# Side-chain swaps in a minibinder against Cgi121

Target, EKC/KEOPS complex subunit Cgi121 from Chloropicon: MTQAETIQFEAHPDWVLKCKLFTHVTNAADLVTHITSGNLPMKTSLINATLVPDLLPLYVAGDKALRSLQSDKGLSTRTLGSELLYNLSGSRHIRDALIKFGVKDSTSILLAWFEGGKEGDEENGDVSDLIKGSVADLGDLHLGLDQSQVVDWYKIHDKELTNASLTDCVVFRIGAKDFLDKKQK

Starting binder, 63 residues: MTDFKELQKIAKEDGEALGVAYILYLARRGIYVDEEIIEKLKKSKNPDVRKAAEEYEKIRKLK

The site was mostly helical. On the target, Leu56, Tyr59 and Val60 formed one hydrophobic patch, and Val171, Phe172, Phe179 and Leu180 another, with acidic Asp63, Glu160 and Asp168 nearby. Every structure and every verdict on binding here came from prediction, not measurement. Each candidate was made from, and compared with, the best design so far, called the baseline.

## 1. G19N

G19N was computed to be unfavorable. Binder Gly19 had only grazed target Val60 and Gly175. Asparagine may have been too large or polar there, but no reliable pose emerged to show it.

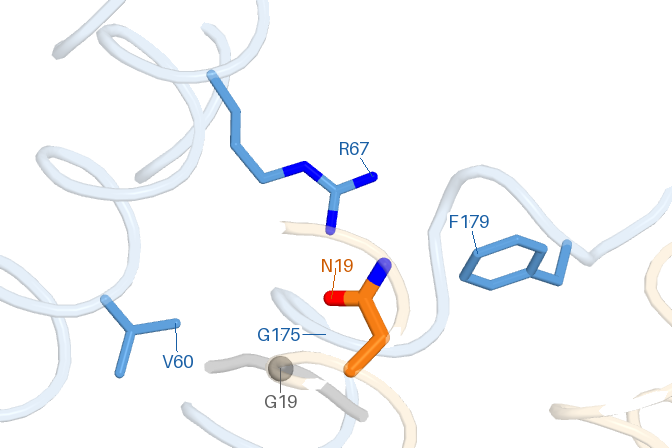
G19N overlaid on the earlier pose, with the old residue gray, the new one orange, and target Val60, Gly175 and Phe179 blue. Dashes in these pictures mark polar contacts in a single prediction; a bond that most other predictions lack is treated as absent in the text.

## 2. F4R/Y22M/S44A

Together, F4R/Y22M/S44A were computed to be unfavorable. Binder Phe4 had rested on target Ile7, Phe9, Leu56 and Tyr59, Tyr22 had hydrogen-bonded to target Asp168, and Ser44 had brushed target Phe179. The new placement was uncertain, and no single swap could be blamed.

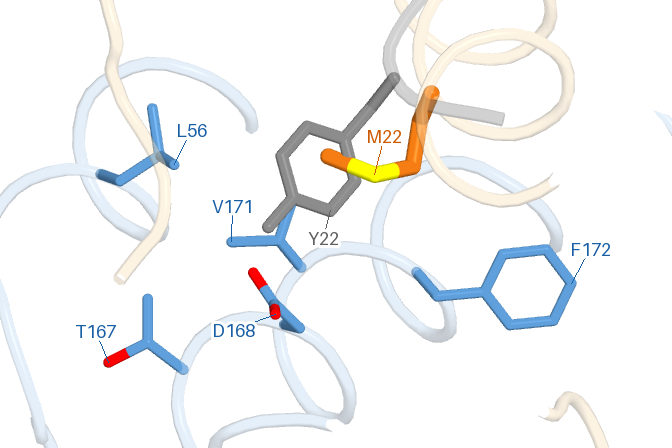
Y22M beside target Asp168, Val171 and Phe172.

## 3. L26T/D34E/N46L

L26T/D34E/N46L came out as unfavorable in the computation, with no dependable pose. Binder Leu26, Asp34 and Asn46 had met target Phe172, Glu160 and Phe179, respectively. Threonine offered less hydrophobic surface, and glutamate kept a negative charge near Glu160.

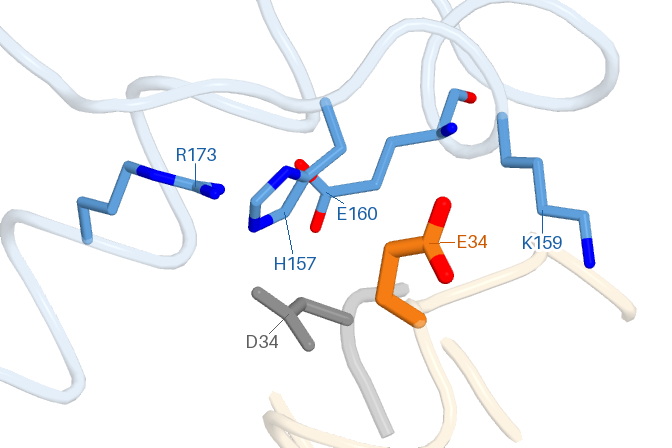
D34E near target Lys159 and Glu160.

## 4. L41F

On its own, L41F was computed to be unfavorable. Binder Leu41 had nestled against target Phe172, Ala176 and Leu180. A rigid ring may have fitted less well, though its position was unresolved.

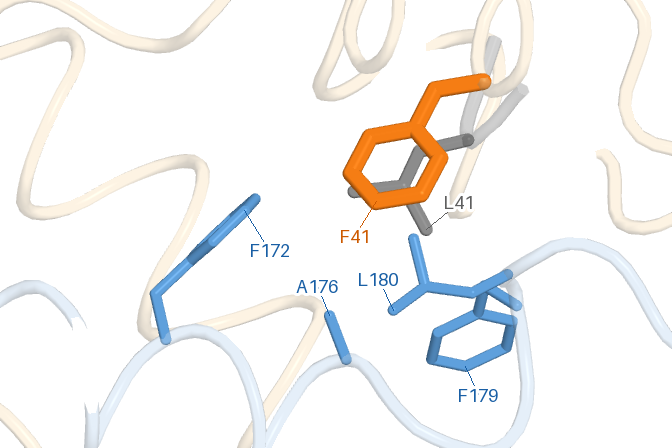
L41F among target Phe172, Ala176 and Leu180.

## 5. Q8R/L41F

The computed effect of Q8R/L41F was unfavorable. Binder Gln8 had hydrogen-bonded to the backbone of target Glu10. Without a trustworthy pose, and with L41F already unfavorable alone, arginine's part was unclear.

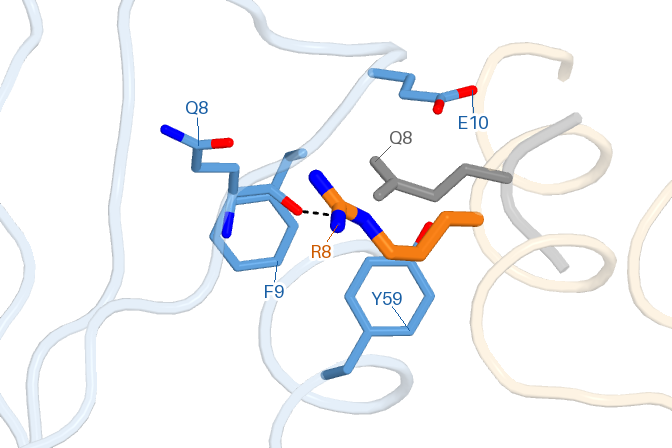
Q8R near target Phe9, Glu10 and Tyr59.

## 6. F4R

F4R alone was computed to be unfavorable. It replaced the binder's ring against target Ile7, Phe9, Leu56 and Tyr59 with a charged chain. Lost hydrophobic contact was a plausible cause, although the complex could not be modelled with confidence.

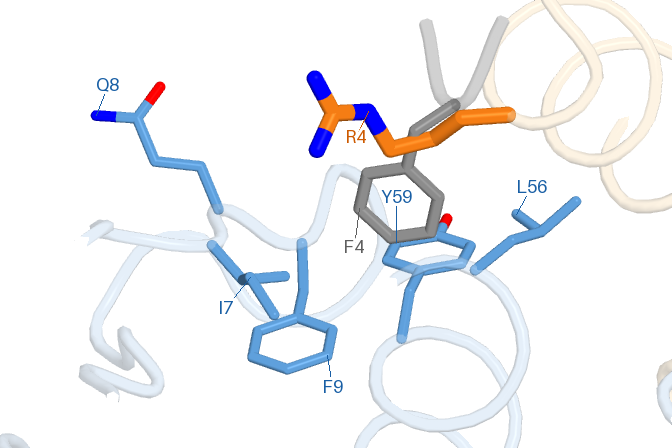
F4R beside target Ile7, Phe9, Leu56 and Tyr59.

## 7. D34E/L41F

For D34E/L41F, the computed result was unfavorable. Lengthening binder Asp34 left an acid in the position next to target Glu160, but the pose was uncertain and L41F could have accounted for the outcome.

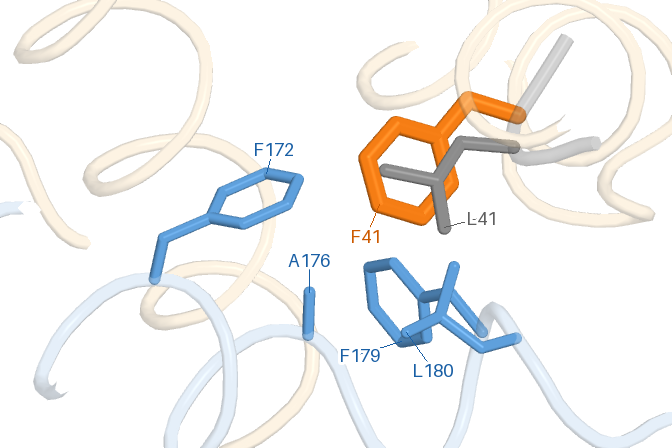
L41F with target Phe172, Phe179 and Leu180.

## 8. M1D

M1D was computed to be unfavorable. Binder Met1 had lain at the fringe of target Asp54, Ser165 and Asp168. An added acid might have been repelled, though no firm pose confirmed this.

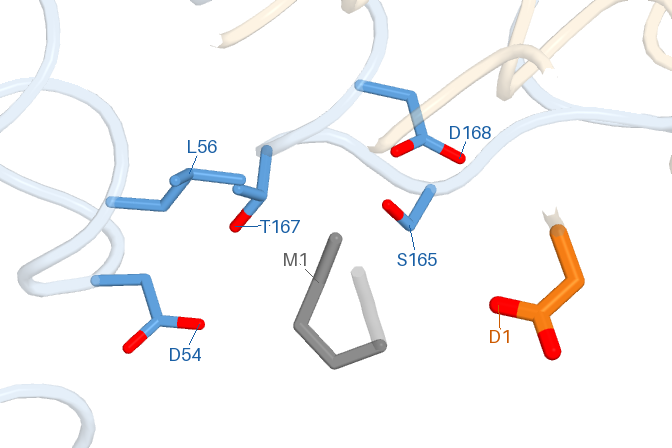
M1D overlaid on the earlier pose, near target Asp54, Ser165 and Asp168.

## 9. F4Y/Q8N/D34R

The combination F4Y/Q8N/D34R was computed to be unfavorable. It added a hydroxyl to binder Phe4, shortened binder Gln8 and offered target Glu160 an opposite charge. With the placement in doubt, their effects could not be separated.

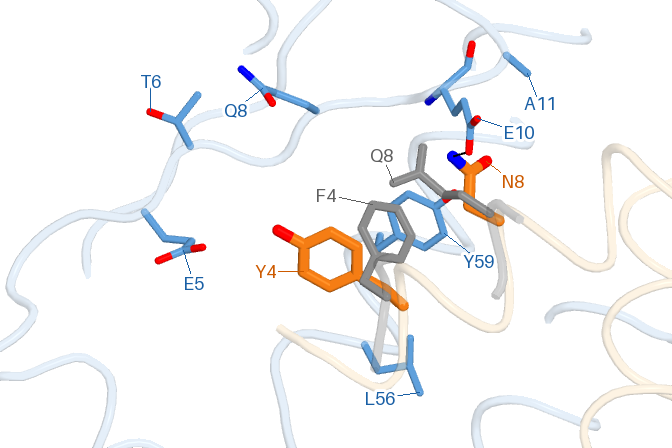
F4Y and Q8N near target Glu10, Leu56 and Tyr59.

## 10. L18N/V49I

Computation rated L18N/V49I unfavorable, without settling on a pose. Binder Leu18 had touched target Val60 and Asp63, and binder Val49 had met target Phe179. Polar asparagine perhaps suited Val60 poorly, but isoleucine's extra bulk could also have mattered.

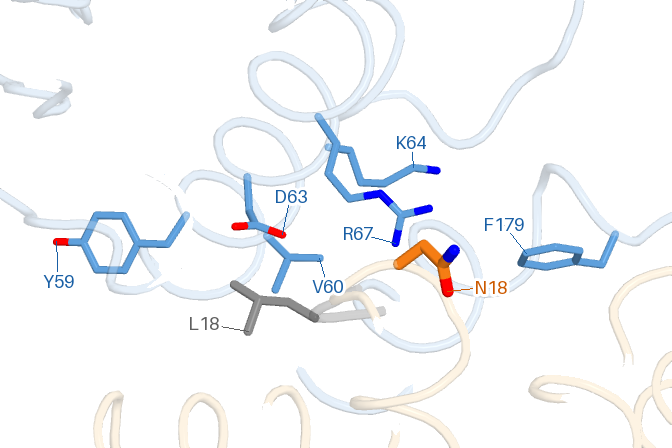
L18N overlaid on the earlier pose, near target Val60, Asp63 and Arg67.

## 11. A17E/Y22F/L26F

A17E/Y22F/L26F was computed to be favorable and became the baseline. Binder residue 17 moved from target Arg67 to Phe179. Binder Phe22 gave up tyrosine's hydrogen bond to Asp168 but reached Val60 and Gly175, while keeping Val171 and Phe172. Binder Phe26 covered Asp168 as well as Phe172, and binder Glu35 gained a salt bridge to target Lys159.

Broader hydrophobic coverage may have outweighed the lost bond, though no swap could be credited individually.

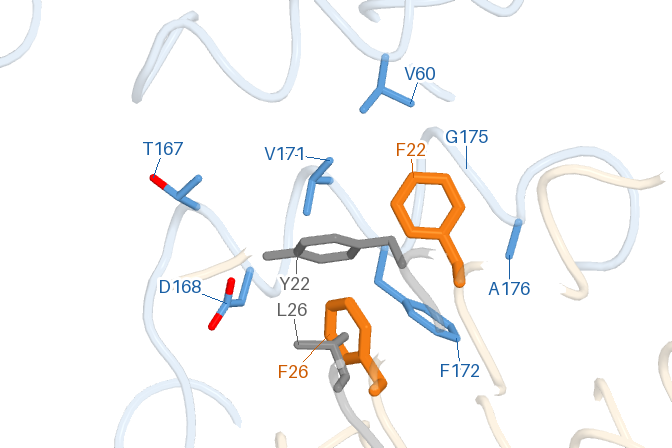
Y22F and L26F against target Val60, Asp168, Val171 and Phe172.

## 12. F4Y/E17L/I23M

F4Y/E17L/I23M was computed to be strongly unfavorable. Binder Phe4 had occupied the target's Leu56 patch, while binder Glu17 and Ile23 had contacted target Phe179 and Phe172. No credible pose remained to reveal which change mattered.

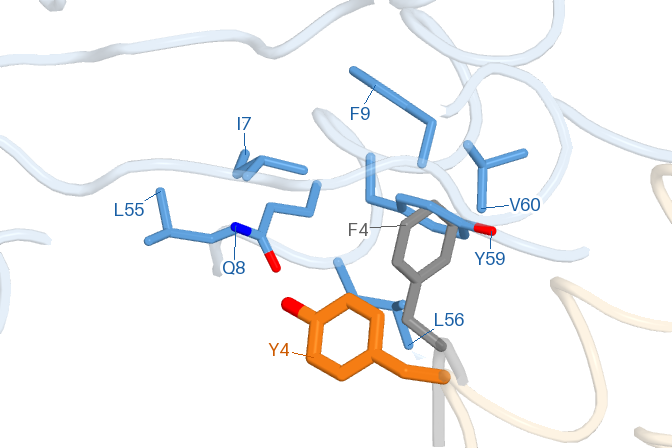
F4Y beside target Phe9, Leu56, Tyr59 and Val60.

## 13. F22L

The single swap F22L was computed to be strongly favorable and was carried into the baseline. Binder Leu22 kept target Phe172 and Gly175 but let go of Val60 and Val171. Binder Leu18 regained target Val60 and binder Val20 regained target Phe179, which binder Asn46 left.

The smaller, branched side chain probably let the helix settle better, since glycine leaves only a shallow hollow on the target's surface.

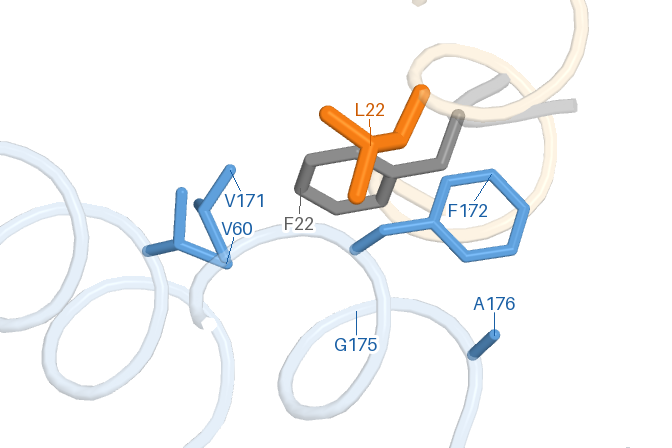
F22L facing target Val171, Phe172 and Gly175.

## 14. L41F

On this baseline, L41F was computed to be strongly unfavorable. Binder Phe41 touched target Phe172, Phe179 and Leu180, just as leucine had. However, binder Ile23 lost target Phe172 and binder Asp34 drew away from target Glu160, suggesting that the ring displaced its neighbors.

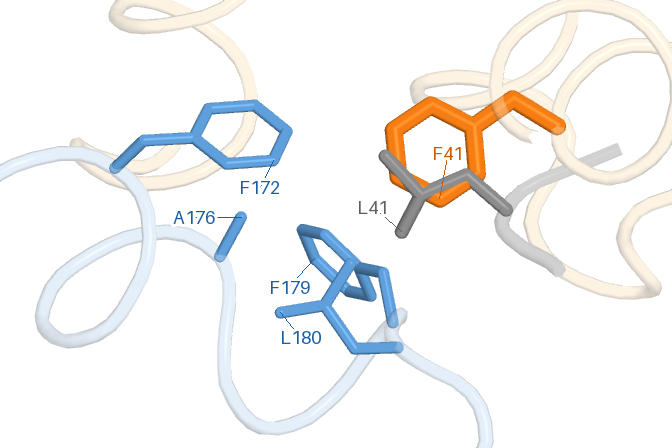
L41F next to target Phe172, Ala176, Phe179 and Leu180.

## 15. E17Y/L18V

A large unfavorable change was computed for E17Y/L18V. Binder Glu17 had by now contacted both target Arg67 and Phe179, whereas tyrosine kept only Phe179. Binder Val18 retained target Val60 and Asp63. Farther off, binder Phe4 lost target Phe9 and Val60, and binder Gln8 switched its hydrogen bond from the backbone of target Glu10 to that of target Gln8. Losing an acid near Arg67 may have contributed, but neither swap was isolated.

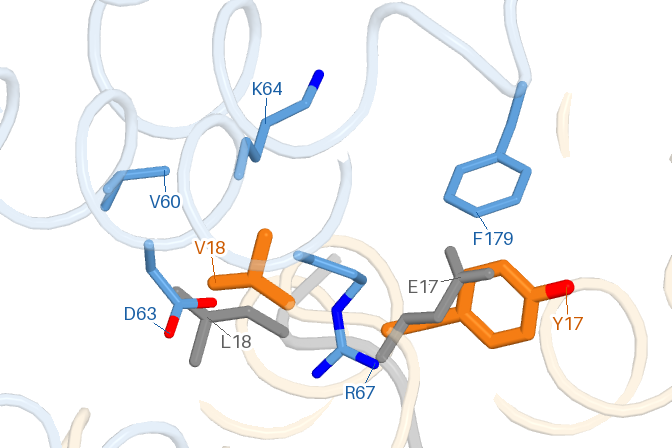
E17Y and L18V near target Val60, Asp63, Arg67 and Phe179.

## 16. K40H

K40H was computed to be unfavorable. Binder Lys40 had only skimmed target Leu180, while histidine lay against Leu180 and Lys182 and hydrogen-bonded to the backbone of Phe179. Binder Ile37 lost target Arg173, but the contacts did not readily explain the result.

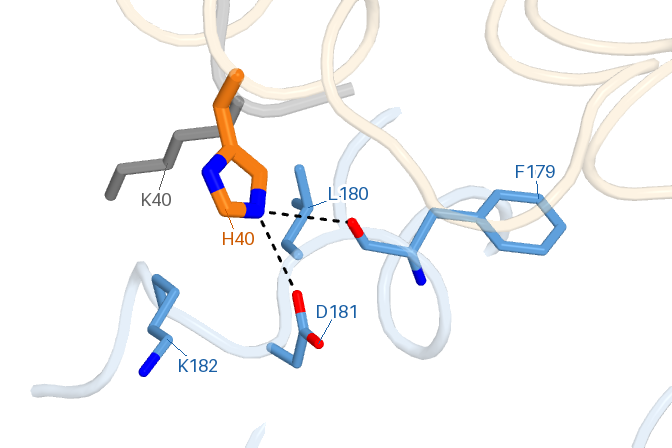
K40H beside target Phe179, Leu180 and Lys182.

## 17. F4R/G19A

F4R/G19A was computed to be favorable and became the baseline, with a shifted pose. Binder Arg4 kept target Leu56, left the rest of phenylalanine's patch and formed a salt bridge with target Asp54. Binder Ala19 rested on target Phe179, which glycine had merely grazed. Binder Leu7 gained target Leu56, Thr167 and Asp168, while binder Gln8 lost target Glu10 and binder Leu18 lost target Val60.

F4R had been unfavorable in the starting design, so any benefit presumably depended on Ala19 or the intervening swaps. Alanine may also have steadied its helix, but it was never tried alone.

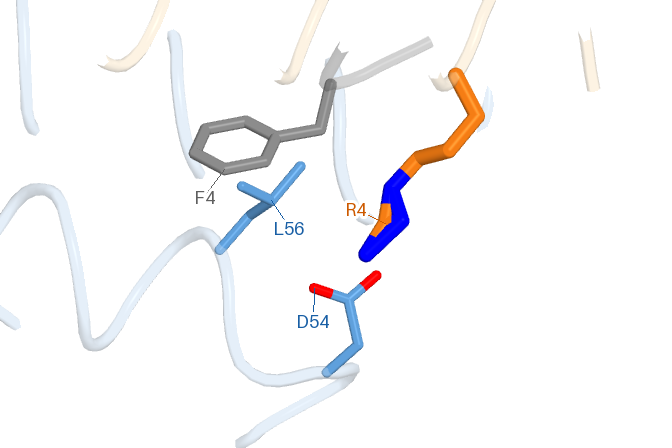
F4R near target Asp54 and Leu56, with the old binder overlaid on the new pose.

## The resulting design

Candidate 17 was the best overall, with a confidently modelled interface and predicted binding far better than the start's. It carried F4R/A17E/G19A/Y22L/L26F.

Final sequence: MTDRKELQKIAKEDGEELAVALILYFARRGIYVDEEIIEKLKKSKNPDVRKAAEEYEKIRKLK

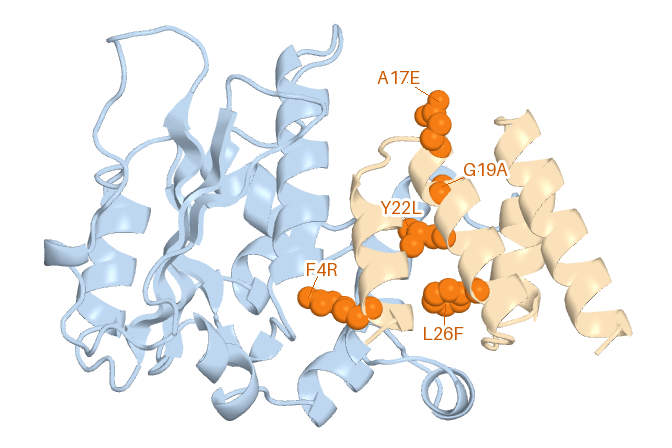
The final complex, with the target pale blue, the binder pale orange and side chains that differ from the start as orange spheres.

## What this target wants

The predictions favored a hydrophobic center of closely fitting side chains. Binder Leu22, Ile23, Phe26 and Val33 surrounded target Phe172, with leucine clearly preferred to phenylalanine at position 22. Small binder Ala19 joined Val49 at target Phe179, binder Leu41 met target Leu180, and binder Leu7 covered target Leu56 and Val171.

Around that center, the favored model paired complementary polar groups. Binder Arg4, Lys12 and Asp14 formed salt bridges with target Asp54, Glu10 and Arg67, respectively, and binder Tyr25 hydrogen-bonded to target Asp168. Arg4 was favored only alongside other swaps.

The predictions argued most consistently against phenylalanine at binder position 41, and also against asparagine at 19, aspartate at 1 and histidine at 40. Extra contacts alone did not ensure better predicted binding.